# Substitutions in a nanobody against an ArnR1-like winged helix protein

A helical surface that mixes hydrocarbon with charged and amide side chains poses a chemical problem: a binder must cover the nonpolar groups while leaving the polar ones either paired or in water. The target here, an ArnR1-like winged helix-turn-helix domain-containing protein from Nitrososphaerota, presented such a surface. All structures and binding changes came from a computational model, and none was measured.

Target sequence: MSKHQYRSEMGIISDILRVVLDCDRHGTIISSISRSANLSHYTAIEKCQKLIDFGLMKSTNDGRTRTFTITEKGIHFFQELQKFLETVQEIKIRY

Starting nanobody: QVQLQESGGGLVQPGGSLRLSCAASGTISSSPLLGWYRQAPGKERELVASITKSDIIYYAESVEGRFTISRDNVKNTLYLQMNSLKPEDTAMYYCRDYKYNSWGQGTQVTVSS

Computed backbone of the complex, before any changes:
Amino acid sequence: MSKHQYRSEMGIISDILRVVLDCDRHGTIISSISRSANLSHYTAIEKCQKLIDFGLMKSTNDGRTRTFTITEKGIHFFQELQKFLETVQEIKIRY
Amino acid sequence: QVQLQESGGGLVQPGGSLRLSCAASGTISSSPLLGWYRQAPGKERELVASITKSDIIYYAESVEGRFTISRDNVKNTLYLQMNSLKPEDTAMYYCRDYKYNSWGQGTQVTVSS
Repeated sequence: MSKHQYRSEMGIISDILRVVLDCDRHGTIISSISRSANLSHYTAIEKCQKLIDFGLMKSTNDGRTRTFTITEKGIHFFQELQKFLETVQEIKIRY
Repeated sequence: QVQLQESGGGLVQPGGSLRLSCAASGTISSSPLLGWYRQAPGKERELVASITKSDIIYYAESVEGRFTISRDNVKNTLYLQMNSLKPEDTAMYYCRDYKYNSWGQGTQVTVSS
């Protein structure tokens, strides 16, 4: 009960996409995603694969390193997600 | 903390052009995502265009081919070049820097004959 340890699925996706957006042209590696989005290694791989399956991210493998980049569809999705999350928060903190 | 200030709006005839500017107090070259939004009276704010740190660009279908987003990291400014303007482009235009979840105050664009 200390602080909110649980994030919604949309919150996790938002954090992942924000990390991947903040990369150079070569992309982001899974350890950076895991650290910056506060996810276990296994969870980071699972969520990233779902995002790839939906066309929001892509990955490349140069034989030794897998890197992740956001797609145009992913950028659009991220911006719509931010709009939605802000609306939800405005309703909740209308005090 | 980043403060954003839009400028370049005004009254223009259909088919005309305007160039919007968004001056930032902070460094925009480190921002993962910058964007332009617009809001017409009685409508929800909608995304117009965005550009990532890696220069991946998105345009809304309603403006693609007519609007061009760009940035100048030296002047620390985000731009929106708007060509072939239509009455339905009439709105308050806002810029946004997603690094700080910051919005500008907006600049009005009015397209009418």

Numbering ran sequentially along each chain. Each step made one substitution in the incumbent, the best nanobody so far, and only improvements were carried forward.

## Y58→F

Compared with the starting design, Y58→F in CDR2 was predicted to bind more weakly. The tyrosine had rested against target H76 and hydrogen-bonded to it. Phenylalanine lacks the hydroxyl, and the variant could not be placed reliably, suggesting that an aromatic ring here depended on that polar anchor.

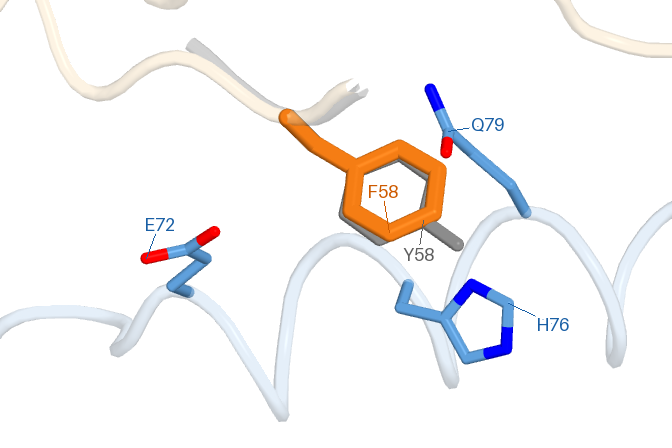
Y58→F near target E72, H76 and Q79, with the old side chain gray, the new one orange and target residues blue. Dashes in these pictures mark polar contacts in a single prediction; a bond that most other predictions lack is treated as absent in the text.

## L33→K

In silico, L33→K in CDR1 looked like a downgrade. Leucine had lain against target L21, F78 and Q79, whereas the lysine variant found no convincing orientation. Burying a charge in this largely nonpolar patch was probably costly.

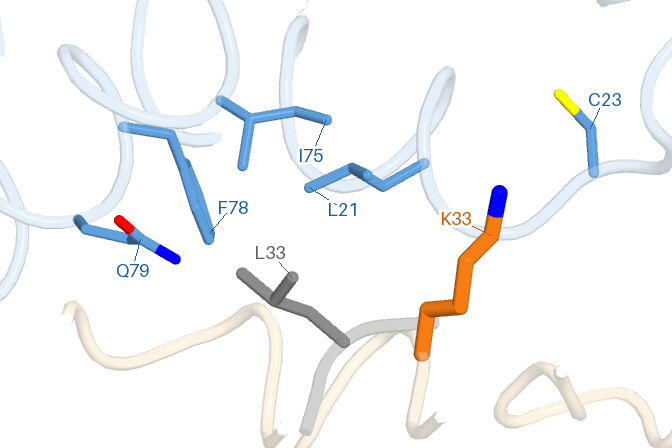
L33→K beside target L21, I75, F78 and Q79.

## P32→I

The modelled interface was likely better with P32→I, which became the incumbent. In CDR1, proline had touched target L21 and D22; isoleucine kept both and also reached R18. Its larger, branched side chain plausibly covered more of that helix.

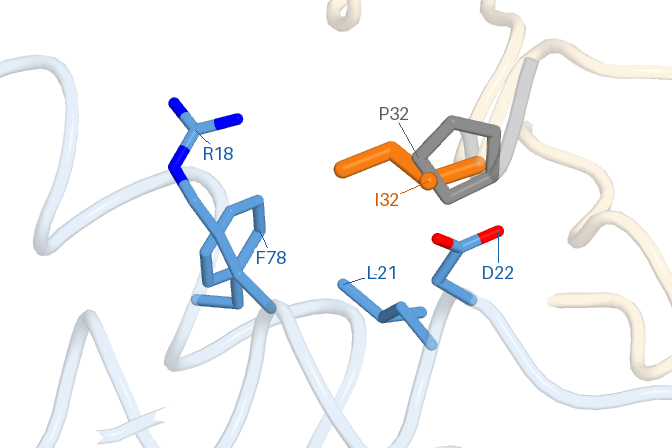
P32→I with target R18, L21, D22 and F78.

## S50→P

The S50→P variant was dropped, with far worse predicted binding. This CDR2 serine had hydrogen-bonded to target Q79, and no dependable complex emerged with proline. Proline cannot supply that side-chain bond and may also have distorted the backbone.

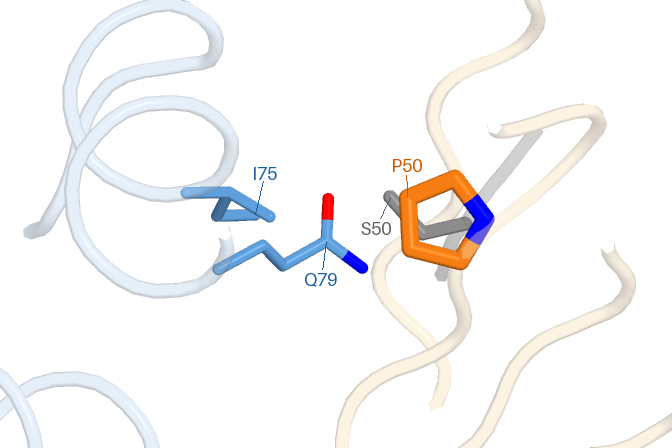
S50→P near target I75 and Q79.

## Y98→G

Here Y98→G in CDR3 sharply lowered computed binding. Tyrosine had hydrogen-bonded to target Q79 and lain against Q79 and Q82, while the glycine variant's placement was uncertain. Removing the whole side chain presumably sacrificed a broad contact surface and loosened the loop.

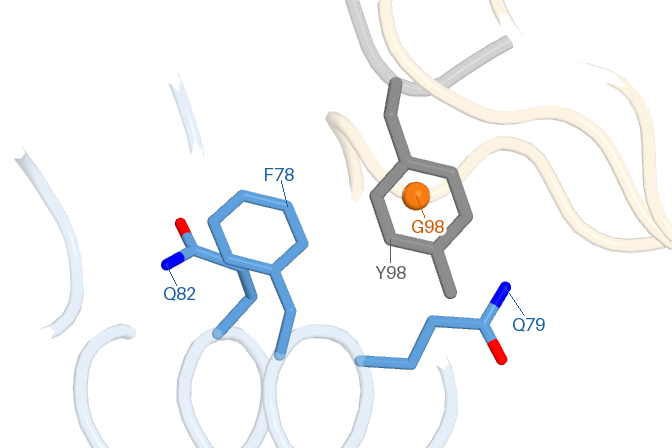
Y98→G beside target F78, Q79 and Q82.

## R96→A

Against the incumbent, R96→A in CDR3 was predicted to be about equivalent, and it was not retained. Alanine lost the salt bridge to target E86 and made no lasting contact. Binder Y98 exchanged its contacts with target Q79 for a hydrogen bond to R18, and binder K53 lost its packing against target D22. Either the E86 bridge contributed little or the rearrangement offset its loss.

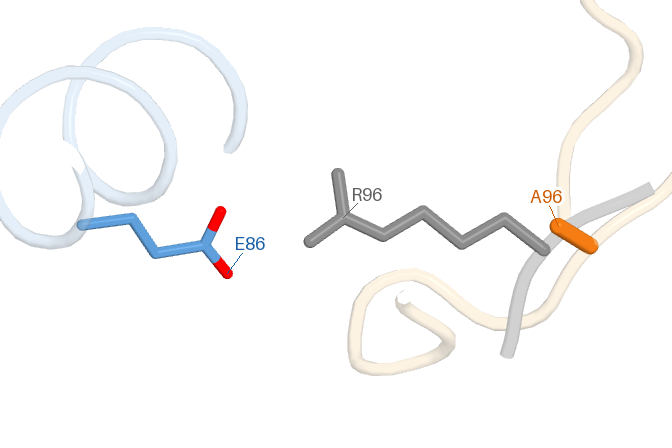
R96→A opposite target E86.

## K53→W

When modelled, K53→W in CDR2 looked like a severe downgrade. Lysine had lain along target D22 and formed a salt bridge with it; the tryptophan variant had no trustworthy binding geometry. Lost charge pairing, added bulk or both could have been responsible.

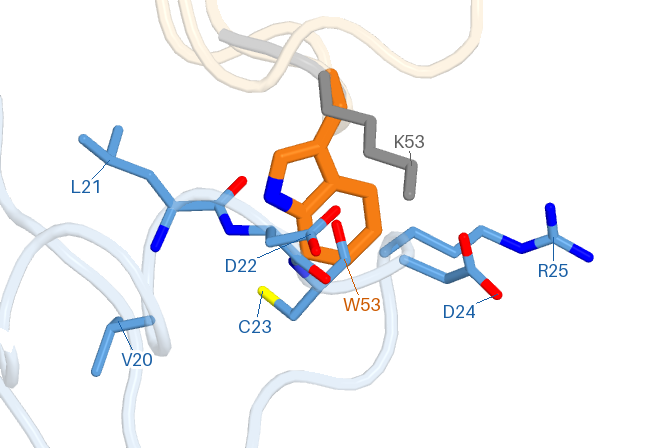
K53→W, with the variant laid onto the earlier design's pose, near target residues V20 to R25.

## Y58→L

With Y58→L, the computed interface likely improved, and the substitution joined P32→I in the incumbent. Tyrosine had by then been touching target I75 and H76, whereas leucine met E72 and I75. Binder Y98 traded its hydrogen bond to target Q79 for a backbone hydrogen bond with R18, and binder I56 lost contact with target I70.

Since phenylalanine had fared worse, albeit in the starting background, removal of the hydroxyl was an unlikely explanation. A shorter, branched side chain may have let the nanobody settle more favorably against the helix.

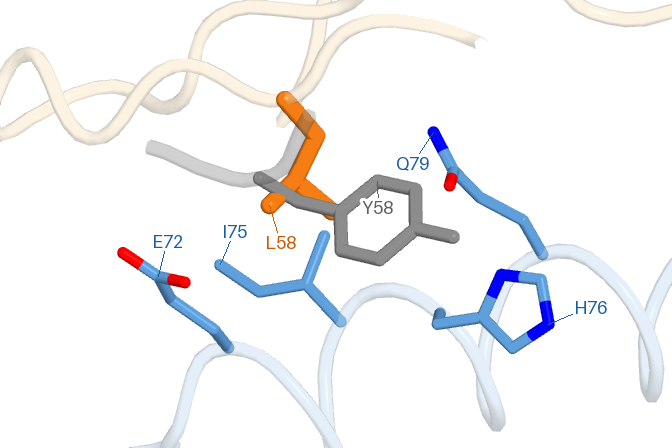
Y58→L with target E72, I75, H76 and Q79.

## L34→V

The L34→V variant showed no clear predicted gain or loss and was set aside. Neither side chain at this CDR1 position engaged the target consistently, so the interface probably had little to lose from the shortening.

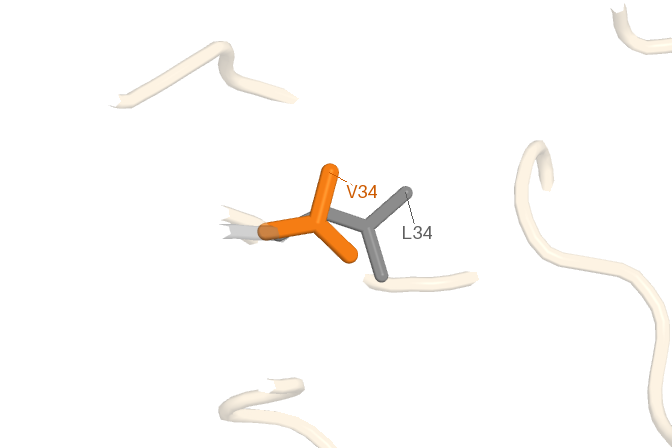
L34→V, with no target residue close enough to draw.

## T52→S

In CDR2, T52→S raised predicted binding and was carried forward. Threonine had pressed against target L21 and I75, which serine only grazed, and binder K53 lost a hydrogen bond to the backbone of target D22. These diminished contacts did not explain the gain, although removing a methyl group may have relieved crowding.

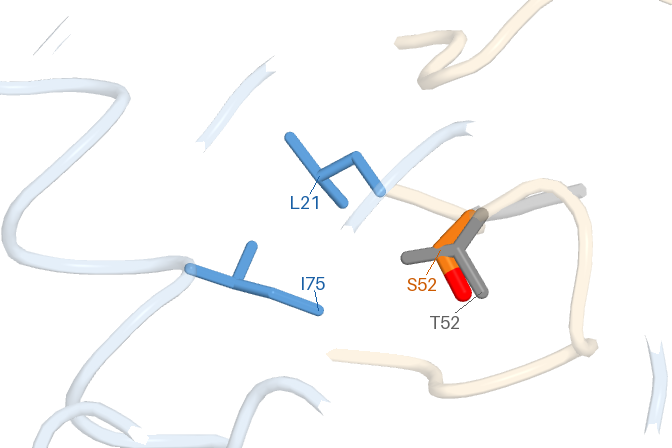
T52→S beside target L21 and I75.

## S54→D

Relative to the new incumbent, S54→D in CDR2 was computed to bind more weakly. Serine had lightly brushed target C23, while aspartate lay against R25 without forming a salt bridge. The cost of dehydrating a carboxylate, or repulsion from target D22 and D24, may have outweighed the new contact.

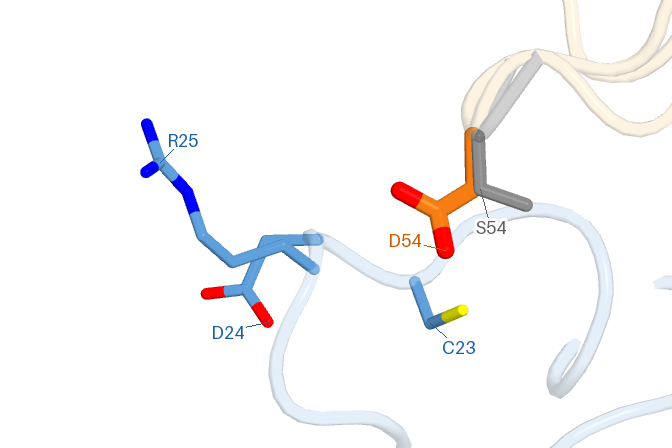
S54→D near target C23, D24 and R25.

## L58→G

In the model, L58→G appeared to be a major downgrade. Leucine had spanned target E72, I75 and H76, but glycine scarcely reached E72. A new contact between binder framework residue L47 and target Q79 did not compensate, which suggested that position 58 needed enough side chain to cover the helix.

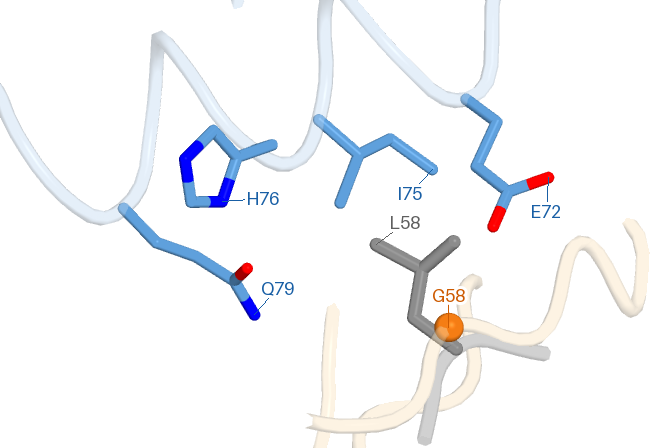
L58→G with target E72, I75, H76 and Q79.

## D55→G

The predicted interface with D55→G was likely on a par with that of the incumbent, which stayed in place. Neither residue at this CDR2 position held a target contact. Neighboring S54 gained one with target D24, to no evident benefit.

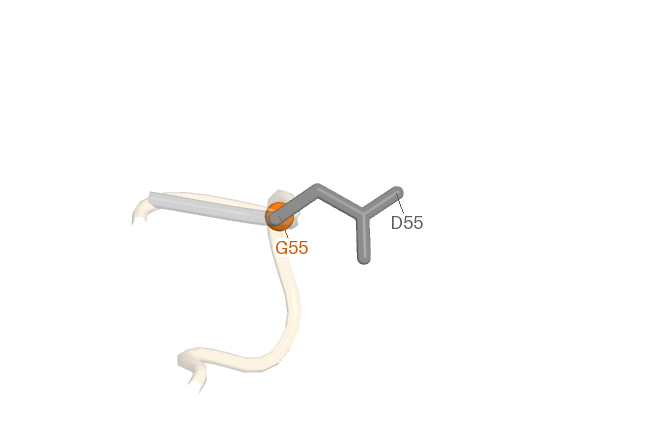
D55→G, with no target residue within drawing range.

## L34→V alongside S52

Tried in the incumbent that now carried S52, L34→V again brought no clear computed gain or loss and was not kept. Position 34 still made no persistent contact with the target, and a new one between binder S54 and target D24 apparently mattered little.

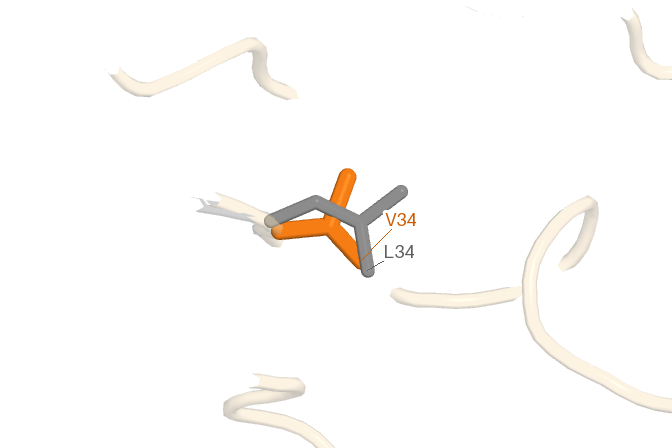
L34→V in the later background, with no target residue near enough to show.

## S29→F

In CDR1, S29→F kept predicted binding roughly steady and was not adopted. Neither serine nor phenylalanine stayed in touch with the target, so the added hydrophobic surface presumably had nothing to cover.

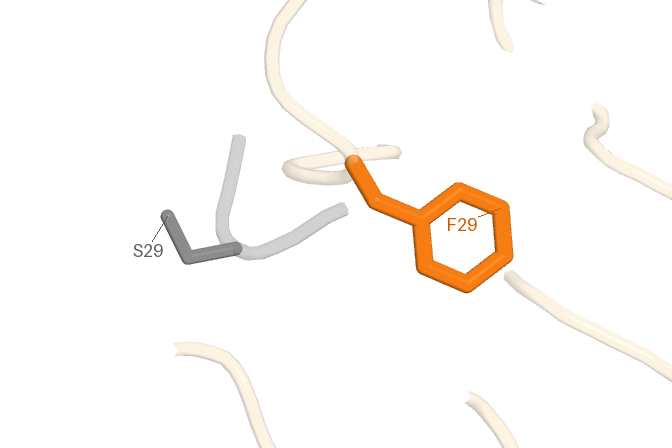
S29→F, with the old binder laid onto the new pose and no target residue close enough to draw.

## Y98→I

Set against the incumbent, Y98→I was expected to bind far more weakly. Tyrosine had contacted target F78, Q79 and Q82 and made a backbone hydrogen bond with R18; isoleucine retained only F78. Together with the glycine result, this suggested that the reach and flat face of tyrosine mattered more than hydrophobicity alone.

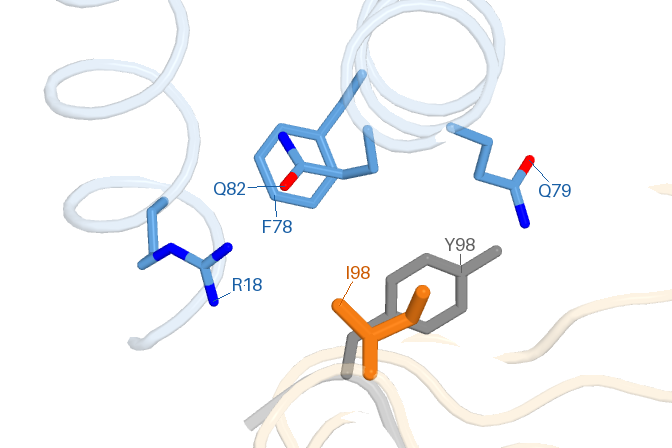
Y98→I among target R18, F78, Q79 and Q82.

## R96→L

Checked computationally, R96→L looked like a downgrade. Leucine gave up the salt bridge to target E86 and established nothing in its place. Alanine had lost the same bridge without clear penalty in an earlier incumbent, so the contacts alone did not explain the result. Leucine's exposed nonpolar bulk or the changed background may have contributed.

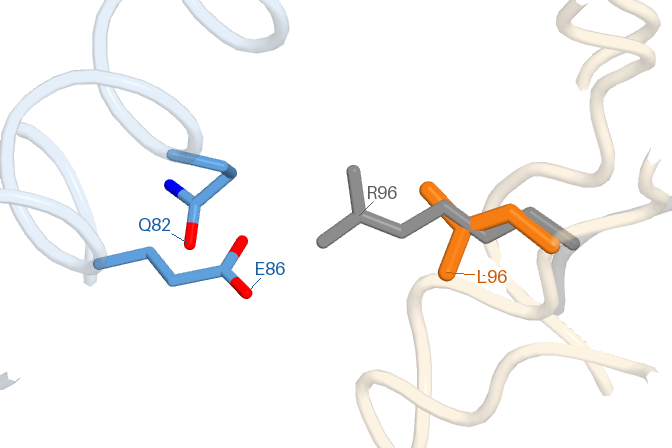
R96→L near target Q82 and E86.

## P32→I/T52→S/Y58→L

The best design overall carried P32→I/T52→S/Y58→L. It was predicted to bind far better than the starting nanobody, although confidence in its modelled interface was only moderate.

Final sequence: QVQLQESGGGLVQPGGSLRLSCAASGTISSSILLGWYRQAPGKERELVASISKSDIILYAESVEGRFTISRDNVKNTLYLQMNSLKPEDTAMYYCRDYKYNSWGQGTQVTVSS

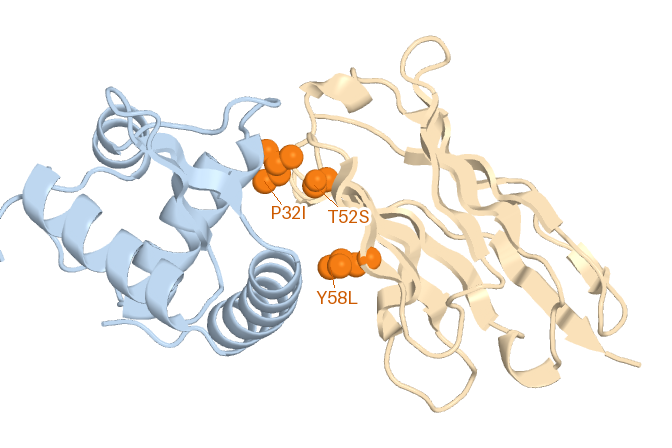
The whole final complex, with the target pale blue, the binder pale orange and the side chains of P32→I/T52→S/Y58→L as orange spheres.

Against this target, the predictions favored branched aliphatic side chains at three binder positions: I32 against target R18, L21 and D22; L33 against target I75, F78 and Q79; and L58 against target E72, I75 and H76. They also favored tyrosine at binder position 98, across target F78, Q79 and Q82, and the smaller serine over threonine at 52.

Among polar contacts, the model preferred to keep binder S50 paired with target Q79 and binder K53 with target D22, though each was tested with just one drastic replacement. Support for the bridge from binder R96 to target E86 was mixed. Binder E44 bridged to target K83 and binder I56 touched target I75, but neither was varied.

The changes to avoid in the binder, according to the predictions, were lysine at 33, proline at 50, tryptophan at 53, aspartate at 54, glycine or phenylalanine at 58, leucine at 96, and loss of the ring at 98. Substitutions at 29, 34 and 55, which lacked lasting target contacts, left computed binding essentially unchanged.